Supplementary Note: Sequential mutation of a nanobody modelled against a ferritin-like domain protein from Paraburkholderia

The target was a ferritin-like domain-containing protein from Paraburkholderia, possibly one domain of a longer chain. Ferritin-like domains are typically bundles of α-helices. The binder was a nanobody, a single antibody domain that contacts its target mainly through three loops, CDR1 to CDR3. Both chains were numbered sequentially from their first residue.

Target sequence: MTKPNEHLVDWLRDAYAIEKQAESMLKAQSSRLEHYPELRQRIDQHLEETLCQQALLEGCLDRLGSSPSAMKDLTGRIAAFGQAVGGMTMTDEVVRGAMRGYVFEQAELASYTALIAAARAVGDAKAVQCCEQMLPQELEMGRWLLDYLPDIVAAYMSRSADGRDDAKR

Starting nanobody sequence: EVQLQASGGGLVQPGGSLRLSCAASGITDSILFISWYRQAPGKQREVVATIWDDGETTYQDSVEGRFTISRDMAKNTVYLQMNSLKPEDTAVYFCNAIVTWPPLRQYWGQGTQVTVSS

Predicted starting complex, target first:
Amino acid sequence: MTKPNEHLVDWLRDAYAIEKQAESMLKAQSSRLEHYPELRQRIDQHLEETLCQQALLEGCLDRLGSSPSAMKDLTGRIAAFGQAVGGMTMTDEVVRGAMRGYVFEQAELASYTALIAAARAVGDAKAVQCCEQMLPQELEMGRWLLDYLPDIVAAYMSRSADGRDDAKR
Amino acid sequence: EVQLQASGGGLVQPGGSLRLSCAASGITDSILFISWYRQAPGKQREVVATIWDDGETTYQDSVEGRFTISRDMAKNTVYLQMNSLKPEDTAVYFCNAIVTWPPLRQYWGQGTQVTVSS
Repeated sequence: MTKPNEHLVDWLRDAYAIEKQAESMLKAQSSRLEHYPELRQRIDQHLEETLCQQALLEGCLDRLGSSPSAMKDLTGRIAAFGQAVGGMTMTDEVVRGAMRGYVFEQAELASYTALIAAARAVGDAKAVQCCEQMLPQELEMGRWLLDYLPDIVAAYMSRSADGRDDAKR
Repeated sequence: EVQLQASGGGLVQPGGSLRLSCAASGITDSILFISWYRQAPGKQREVVATIWDDGETTYQDSVEGRFTISRDMAKNTVYLQMNSLKPEDTAVYFCNAIVTWPPLRQYWGQGTQVTVSS
């Protein structure tokens, strides 16, 4: 029978793995953007936020007598985001990347919302505090991406209409 | 917004002791925890010890019982007392702070070299 604390630990380890996947995705997106400087800047900012969230999750896991799954995370990163990398070769790569980024942020928002509820259920106030610190950053990144998406589309459509080969990125 | 200054490294014989200091300045009342990390040549950086704002501490298994992390509230300084040092403790040590306000952010101090050899 799995104890409630073991569920919390397992889900925190999953969150760490997801943040490692986010790091890989954000780095790949940032490295390919050439003509969308505001998007690149926001992605780079969120990469720093993601690295901080990894450190915070590691501190939480250490307190609970566990450690992040660095080896599992590395293997899972490549497998989990093969579709996203494949989308990067399409003609509208920047637009699809932004949309996929938004969906990813919503999944993280849901994950931290569930983690907060689980931490409260087991009475782990520090785990609640940790997850509550991360939630606003995921919310703001998702909101920013959605609010900025029309500008990305407009820039892409304009560059594509001029016959530019690099409109996609 | 937070500046960390790490110091106290040096050369010591096996079995010896060192105390590292991580002095925090700037807006420090939002620090949630401070950790000491270390990075040996050719290895990935790893967390060694952490002290939370409420005084709770955690340690990497390999240093538990030998290292003690502590805090001087008046000086805004976190210490890592390293006893019974072994050659495998040789690394550059860094302090890191997780700060909850303004938005969640981490800050790094500069590294301080610890070398354990005869």

The modelled site lay on target helices. Its middle was largely nonpolar or small (L51, C52, A55, L56, G59, C60, C130, M134), with glutamines Q129, Q133 and Q137 alongside and charged residues E49, E58, D62, R63 and K126 around it. In the starting design, binder F33 (CDR1) packed on target L56 and G59, and W52 (CDR2) covered G59, C60, R63, K126 and C130. D54 and E56 (CDR2) formed salt bridges with K126, while T58 packed on D62 and R63. In CDR3, L104 packed on C52, L56, Q133 and Q137, its backbone hydrogen-bonded to Q137, T100 packed on Q133, and Q106 packed on C52. Framework residue V47 touched E58.

All structures and binding outcomes here were computed from models of the two chains together; none was measured. Each mutant was built on, and compared with, the best design so far.

(1) The first mutant carried E to R at position 56 and T to V at position 58, both in CDR2. The variant's predicted affinity for the target decreased, and the starting design was kept. E56 had packed on target R63 and paired with K126; T58 had packed on D62 and R63. The mutant gave no reliable pose, but losing the attraction between E56 and K126 was a plausible cost.

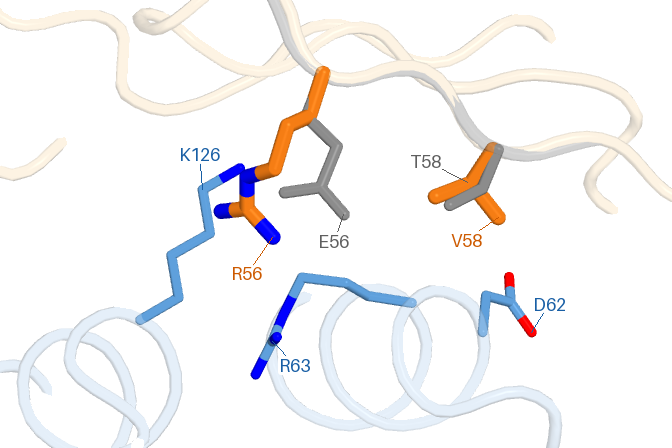
E to R at position 56 and T to V at position 58, laid onto the earlier design's pose near target D62, R63 and K126 (old side chains gray, new orange, target blue). Dashes in these pictures mark polar contacts in a single prediction; only those that persist from model to model count as bonds in the text.

(2) The next mutant combined E to I at position 56 with L to F at 104 and Q to N at 106, the last two in CDR3. The model indicated that these mutations weakened the interface, and the starting design stayed in place. L104 had packed on target C52, L56, Q133 and Q137, and Q106 on C52. The new contacts could not be modelled dependably. Isoleucine cannot form the salt bridge that E56 made with K126, which may have contributed.

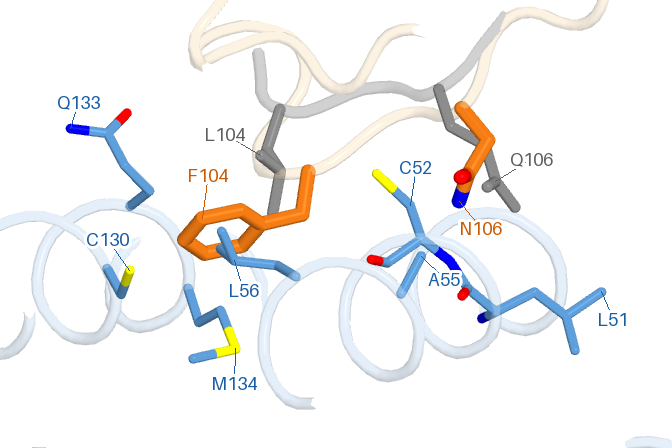
L to F at position 104 and Q to N at position 106, laid onto the earlier design's pose near target L51, C52, A55, L56, C130, Q133 and M134.

(3) This mutant paired L to F at position 32 (CDR1) with E to R at position 56. Following these mutations, the modelled complex showed impaired binding, and the starting design was retained. L32 had made only slight contact with target L56 and Q129, so E56, with its K126 salt bridge, was the larger known loss. Without a trustworthy pose, the two effects could not be separated.

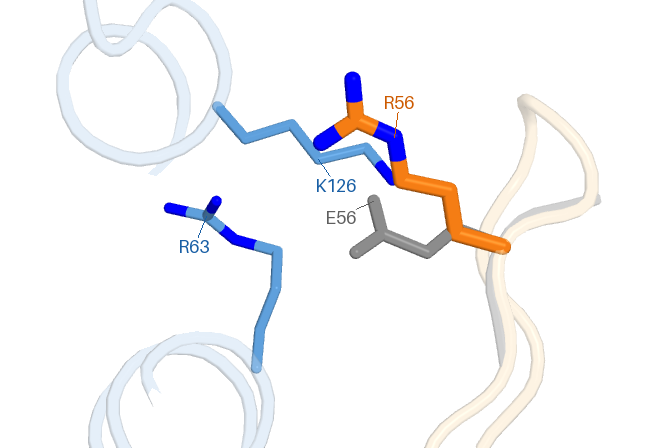
E to R at position 56, laid onto the earlier design's pose near target R63 and K126.

(4) Here E to R at position 56 and T to V at 58 were joined by Q to M at 106. The variant's predicted affinity increased greatly, and it became the best design so far. R56 packed on target R63 and hydrogen-bonded to its backbone despite the like charge, and V58 kept the contacts of T58. Binder D53 now paired with K126 in place of D54. M106 packed on L51 as well as C52. Because the first two mutations had fared worse without it, Q to M made the difference in that background, probably because methionine is less polar and suits a nonpolar patch.

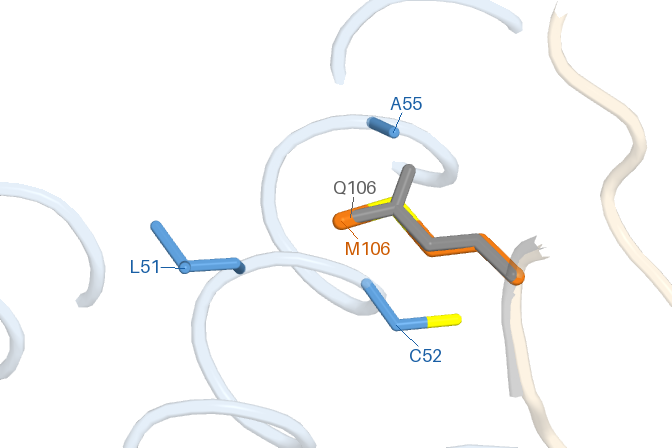
Q to M at position 106, near target L51, C52 and A55.

(5) The mutations were F to W at position 33 and T to N at position 100. The model indicated a much weaker interface, and the mutant was not carried forward. F33 had packed on target L56 and G59, and T100 on Q133. No dependable pose showed what replaced them. Tryptophan's greater bulk may have fitted poorly at position 33, though the asparagine was not tested alone.

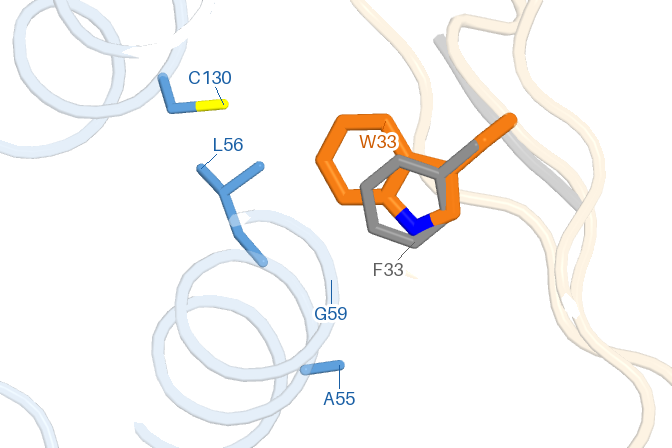
F to W at position 33, laid onto the earlier design's pose near target A55, L56, G59 and C130.

(6) This mutant changed D to S at position 53, D to E at 54 and L to H at 104. Following the mutations, the complex was predicted to show severely impaired binding, and the previous design stood. D53 had paired with target K126 and D54 with R63, while L104 had packed across C52, L56, Q133 and Q137. The resulting pose was unreliable. Serine carries no charge to hold K126, a likely part of the loss.

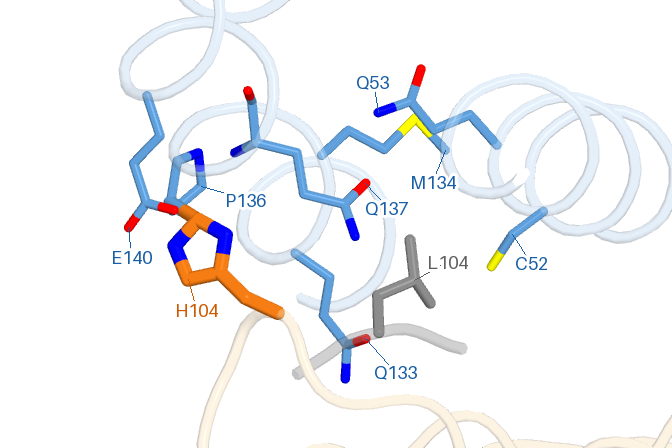
L to H at position 104, near target C52, Q53, Q133, M134, P136, Q137 and E140.

(7) W to V at position 52 was combined with M to D at position 106. The variant's predicted affinity decreased greatly, and the best design so far was unchanged. W52 had been the broadest CDR2 contact, spanning target G59, C60, R63, K126 and C130, and M106 had packed on L51 and C52. With no credible pose, the shares stayed unknown, but valine is too small to cover what tryptophan had covered.

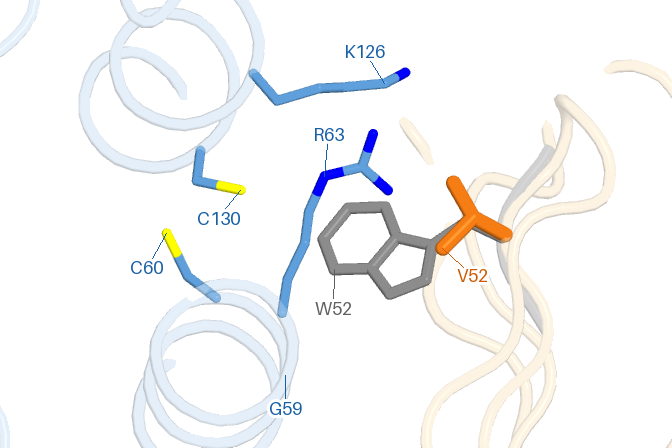
W to V at position 52, laid onto the earlier design's pose near target G59, C60, R63, K126 and C130.

(8) Three nonpolar exchanges came together: L to F at position 32, I to L at 98 and L to M at 104. The model indicated a much weaker interface, and the mutant was set aside. L32 and I98 had made only light contact with the target, whereas L104 had packed on C52, L56, Q133 and Q137. All three replacements were still nonpolar, so polarity did not explain the drop, and the pose was too uncertain to offer another reason.

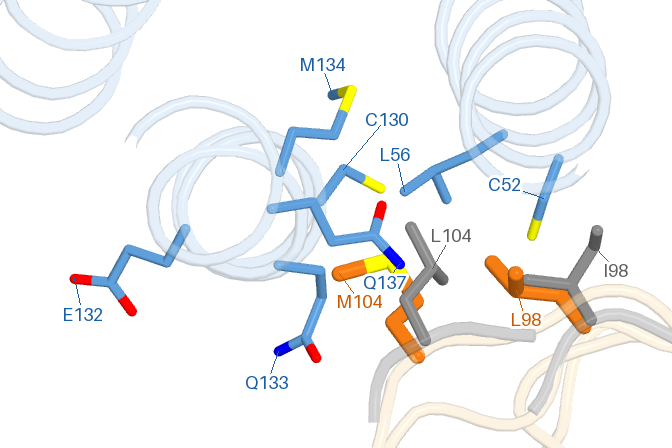
L to M at position 104 and I to L at position 98, laid onto the earlier design's pose near target C52, L56, C130, E132, Q133, M134 and Q137.

(9) The mutations were R to K at position 56, T to M at 100 and L to A at 104. Following them, the modelled complex showed improved binding, and this became the best design so far. K56 still packed on target R63 but lost the hydrogen bond to its backbone. M100 reached Q129 as well as Q133. A104 gave up C52, L56 and Q137, its backbone hydrogen-bonding to Q133 instead, while binder P103 packed on Q137. The longer methionine may have offset the smaller alanine, but no single mutation could be credited.

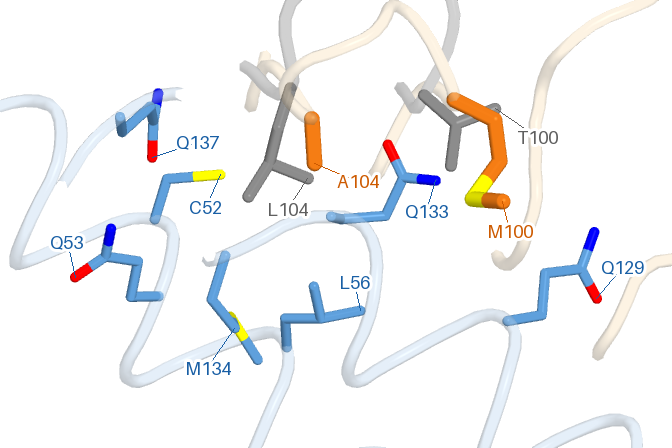
L to A at position 104 and T to M at position 100, near target C52, Q53, L56, Q129, Q133, M134 and Q137.

(10) P to R at position 103 was made with A to L at position 104. The variant's predicted affinity increased, and it was carried forward. R103 exchanged packing on target Q137 for salt bridges with E49 and E140. L104 again packed on C52, L56, Q133 and Q137, and its backbone again hydrogen-bonded to Q137. Opposite charges at 103 and a larger nonpolar side chain at 104 both plausibly helped; their shares were not separated.

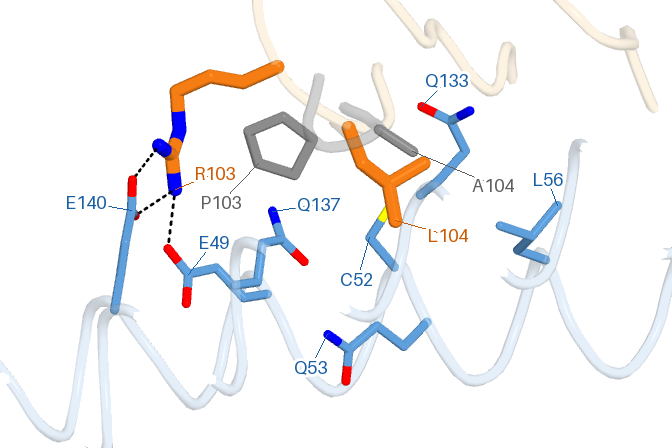
A to L at position 104 and P to R at position 103, near target E49, C52, Q53, L56, Q133, Q137 and E140.

(11) This mutant carried D to E at position 54 and K to Q at position 56. The model indicated a much weaker interface, and the previous design was kept. E54 paired with target K126, whereas D54 had paired with R63. Q56 still packed on R63 and added a hydrogen bond to its backbone. These contacts did not account for so large a drop.

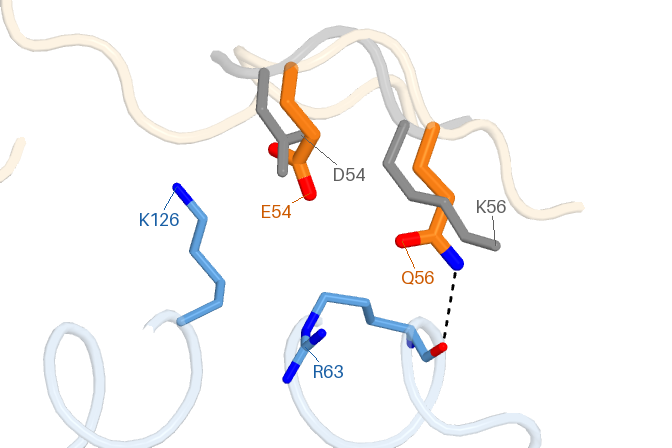
D to E at position 54 and K to Q at position 56, near target R63 and K126.

(12) F to I at position 33 was combined with W to V at position 52. Following these mutations, the complex was predicted to show severely impaired binding, and the mutant was dropped. F33 had packed on target L56 and G59, and W52 on G59, C60, R63, K126 and C130. No new contacts could be assigned with confidence. Both replacements lacked an aromatic ring, and the smaller valine probably left much of W52's surface uncovered.

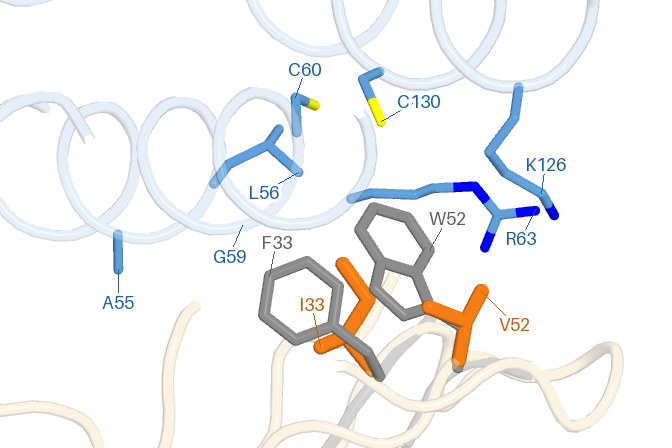
W to V at position 52 and F to I at position 33, laid onto the earlier design's pose near target A55, L56, G59, C60, R63, K126 and C130.

(13) The mutations were F to Y at position 33, V to A at 58 and L to I at 104. The variant's predicted affinity decreased greatly, and the best design so far remained. F33 had packed on target L56 and G59, V58 on D62, and L104 on C52, L56, Q133 and Q137. The pose was again untrustworthy. Tyrosine's polar hydroxyl may have been unwelcome beside L56, but any of the three could have contributed.

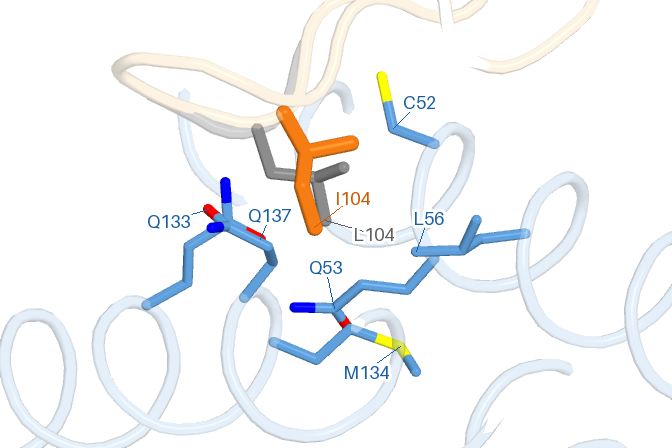
L to I at position 104, near target C52, Q53, L56, Q133, M134 and Q137.

(14) F to L at position 33 was paired with M to T at position 100. The model indicated a stronger interface, and this became the best design so far. L33 only grazed target L56, and T100 packed on Q133 but no longer on Q129. In compensation, binder L32 and W52 packed on L56, and I98 packed on C52. The smaller leucine may have made room for these neighbours, although the two mutations were not tested apart.

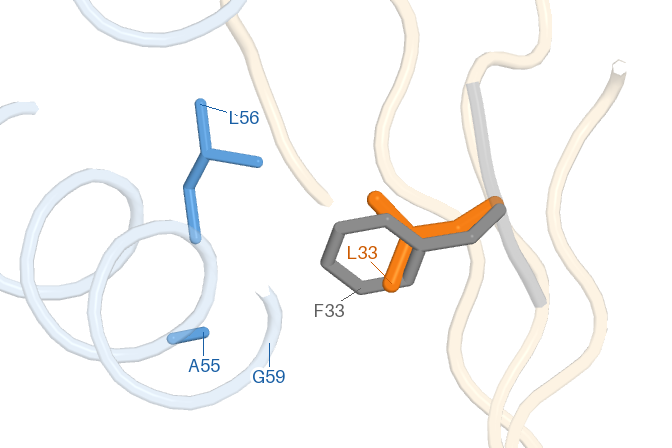
F to L at position 33, near target A55, L56 and G59.

(15) This mutant changed W to Q at position 52, R to Y at 103 and L to Y at 104. Following the mutations, the modelled complex showed severely impaired binding, and the previous design was retained. W52 had packed on six target residues, now including L56, and L104 on five, now including M134; R103 had only brushed E49. No replacement contacts could be trusted. Polar glutamine was probably a poor substitute for tryptophan's broad aromatic surface.

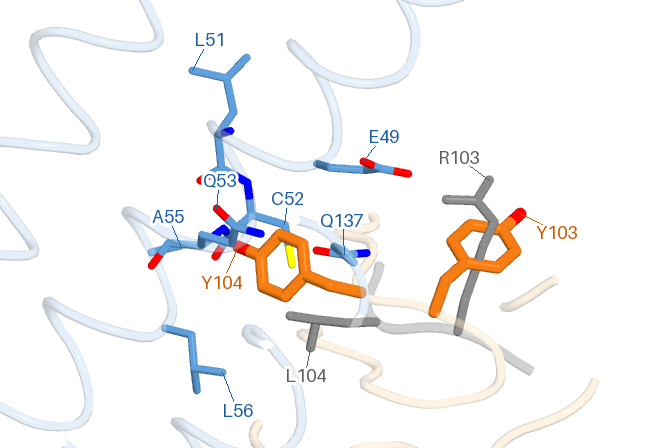
L to Y at position 104 and R to Y at position 103, laid onto the earlier design's pose near target E49, L51, C52, Q53, A55, L56 and Q137.

(16) L to F at position 32 was made with R to K at position 105. The variant's affinity was predicted to be maintained, and with no gain it did not replace the best design so far. F32 packed on target L56, K126, Q129 and C130, where L32 had packed on L56 alone. K105, like R105, only skimmed C52, and L104 lost its contact with M134. That loss may have offset the larger aromatic contact.

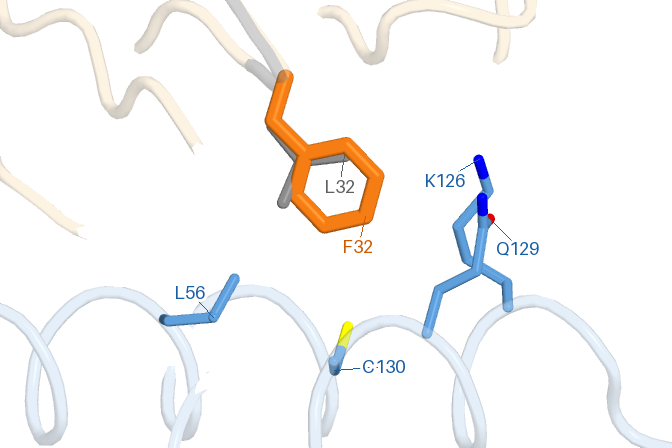
L to F at position 32, near target L56, K126, Q129 and C130.

The best design overall was therefore mutant 14, predicted to bind far better than the starting nanobody. It differed from the start by F33L, E56K, T58V, P103R and Q106M.

Final nanobody sequence: EVQLQASGGGLVQPGGSLRLSCAASGITDSILLISWYRQAPGKQREVVATIWDDGKTVYQDSVEGRFTISRDMAKNTVYLQMNSLKPEDTAVYFCNAIVTWPRLRMYWGQGTQVTVSS

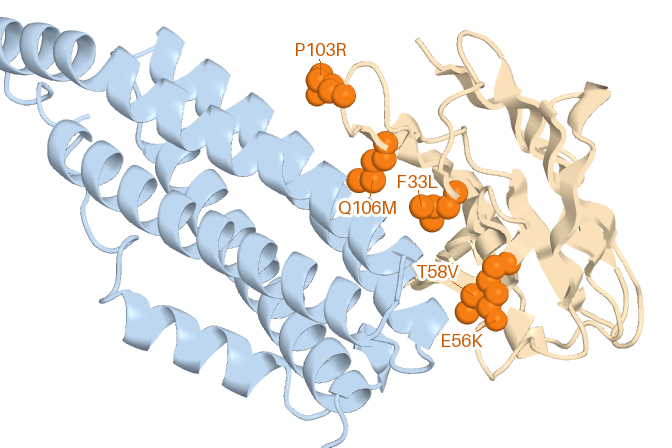
The whole final complex, with the target pale blue, the binder pale orange and the side chains that differ from the start shown as orange spheres.

Taken together, the predictions favored a binder with a broad nonpolar centre and acidic residues placed for the target's basic ones. W52 appeared central: every mutant replacing it, with V or Q, fared far worse, though always alongside other mutations. L104 was the preferred CDR3 anchor over C52, L56 and Q137; F, H, M, I and Y all appeared in losing combinations, while A was tolerated in one improved mutant. Position 106 favored nonpolar methionine against L51 and C52, the clearest single lesson, and aspartate there accompanied a large loss.

Aspartates at 53 and 54 suited K126 and R63, and even D to E at 54 appeared only in much weaker mutants. Position 56 accepted R or K despite nearby R63, provided the other changes were favorable. Position 58 worked with valine, whereas alanine occurred in a losing combination. At position 33, leucine was favored over F in the one pairing tested, while W, I and Y accompanied large losses. Threonine served at position 100, and methionine was also accepted. Arginine at 103 may help near E49, but its contact was slight in the final model. The predictions therefore advise against shrinking W52, placing acid at 106, or removing the acidic pair at 53 and 54.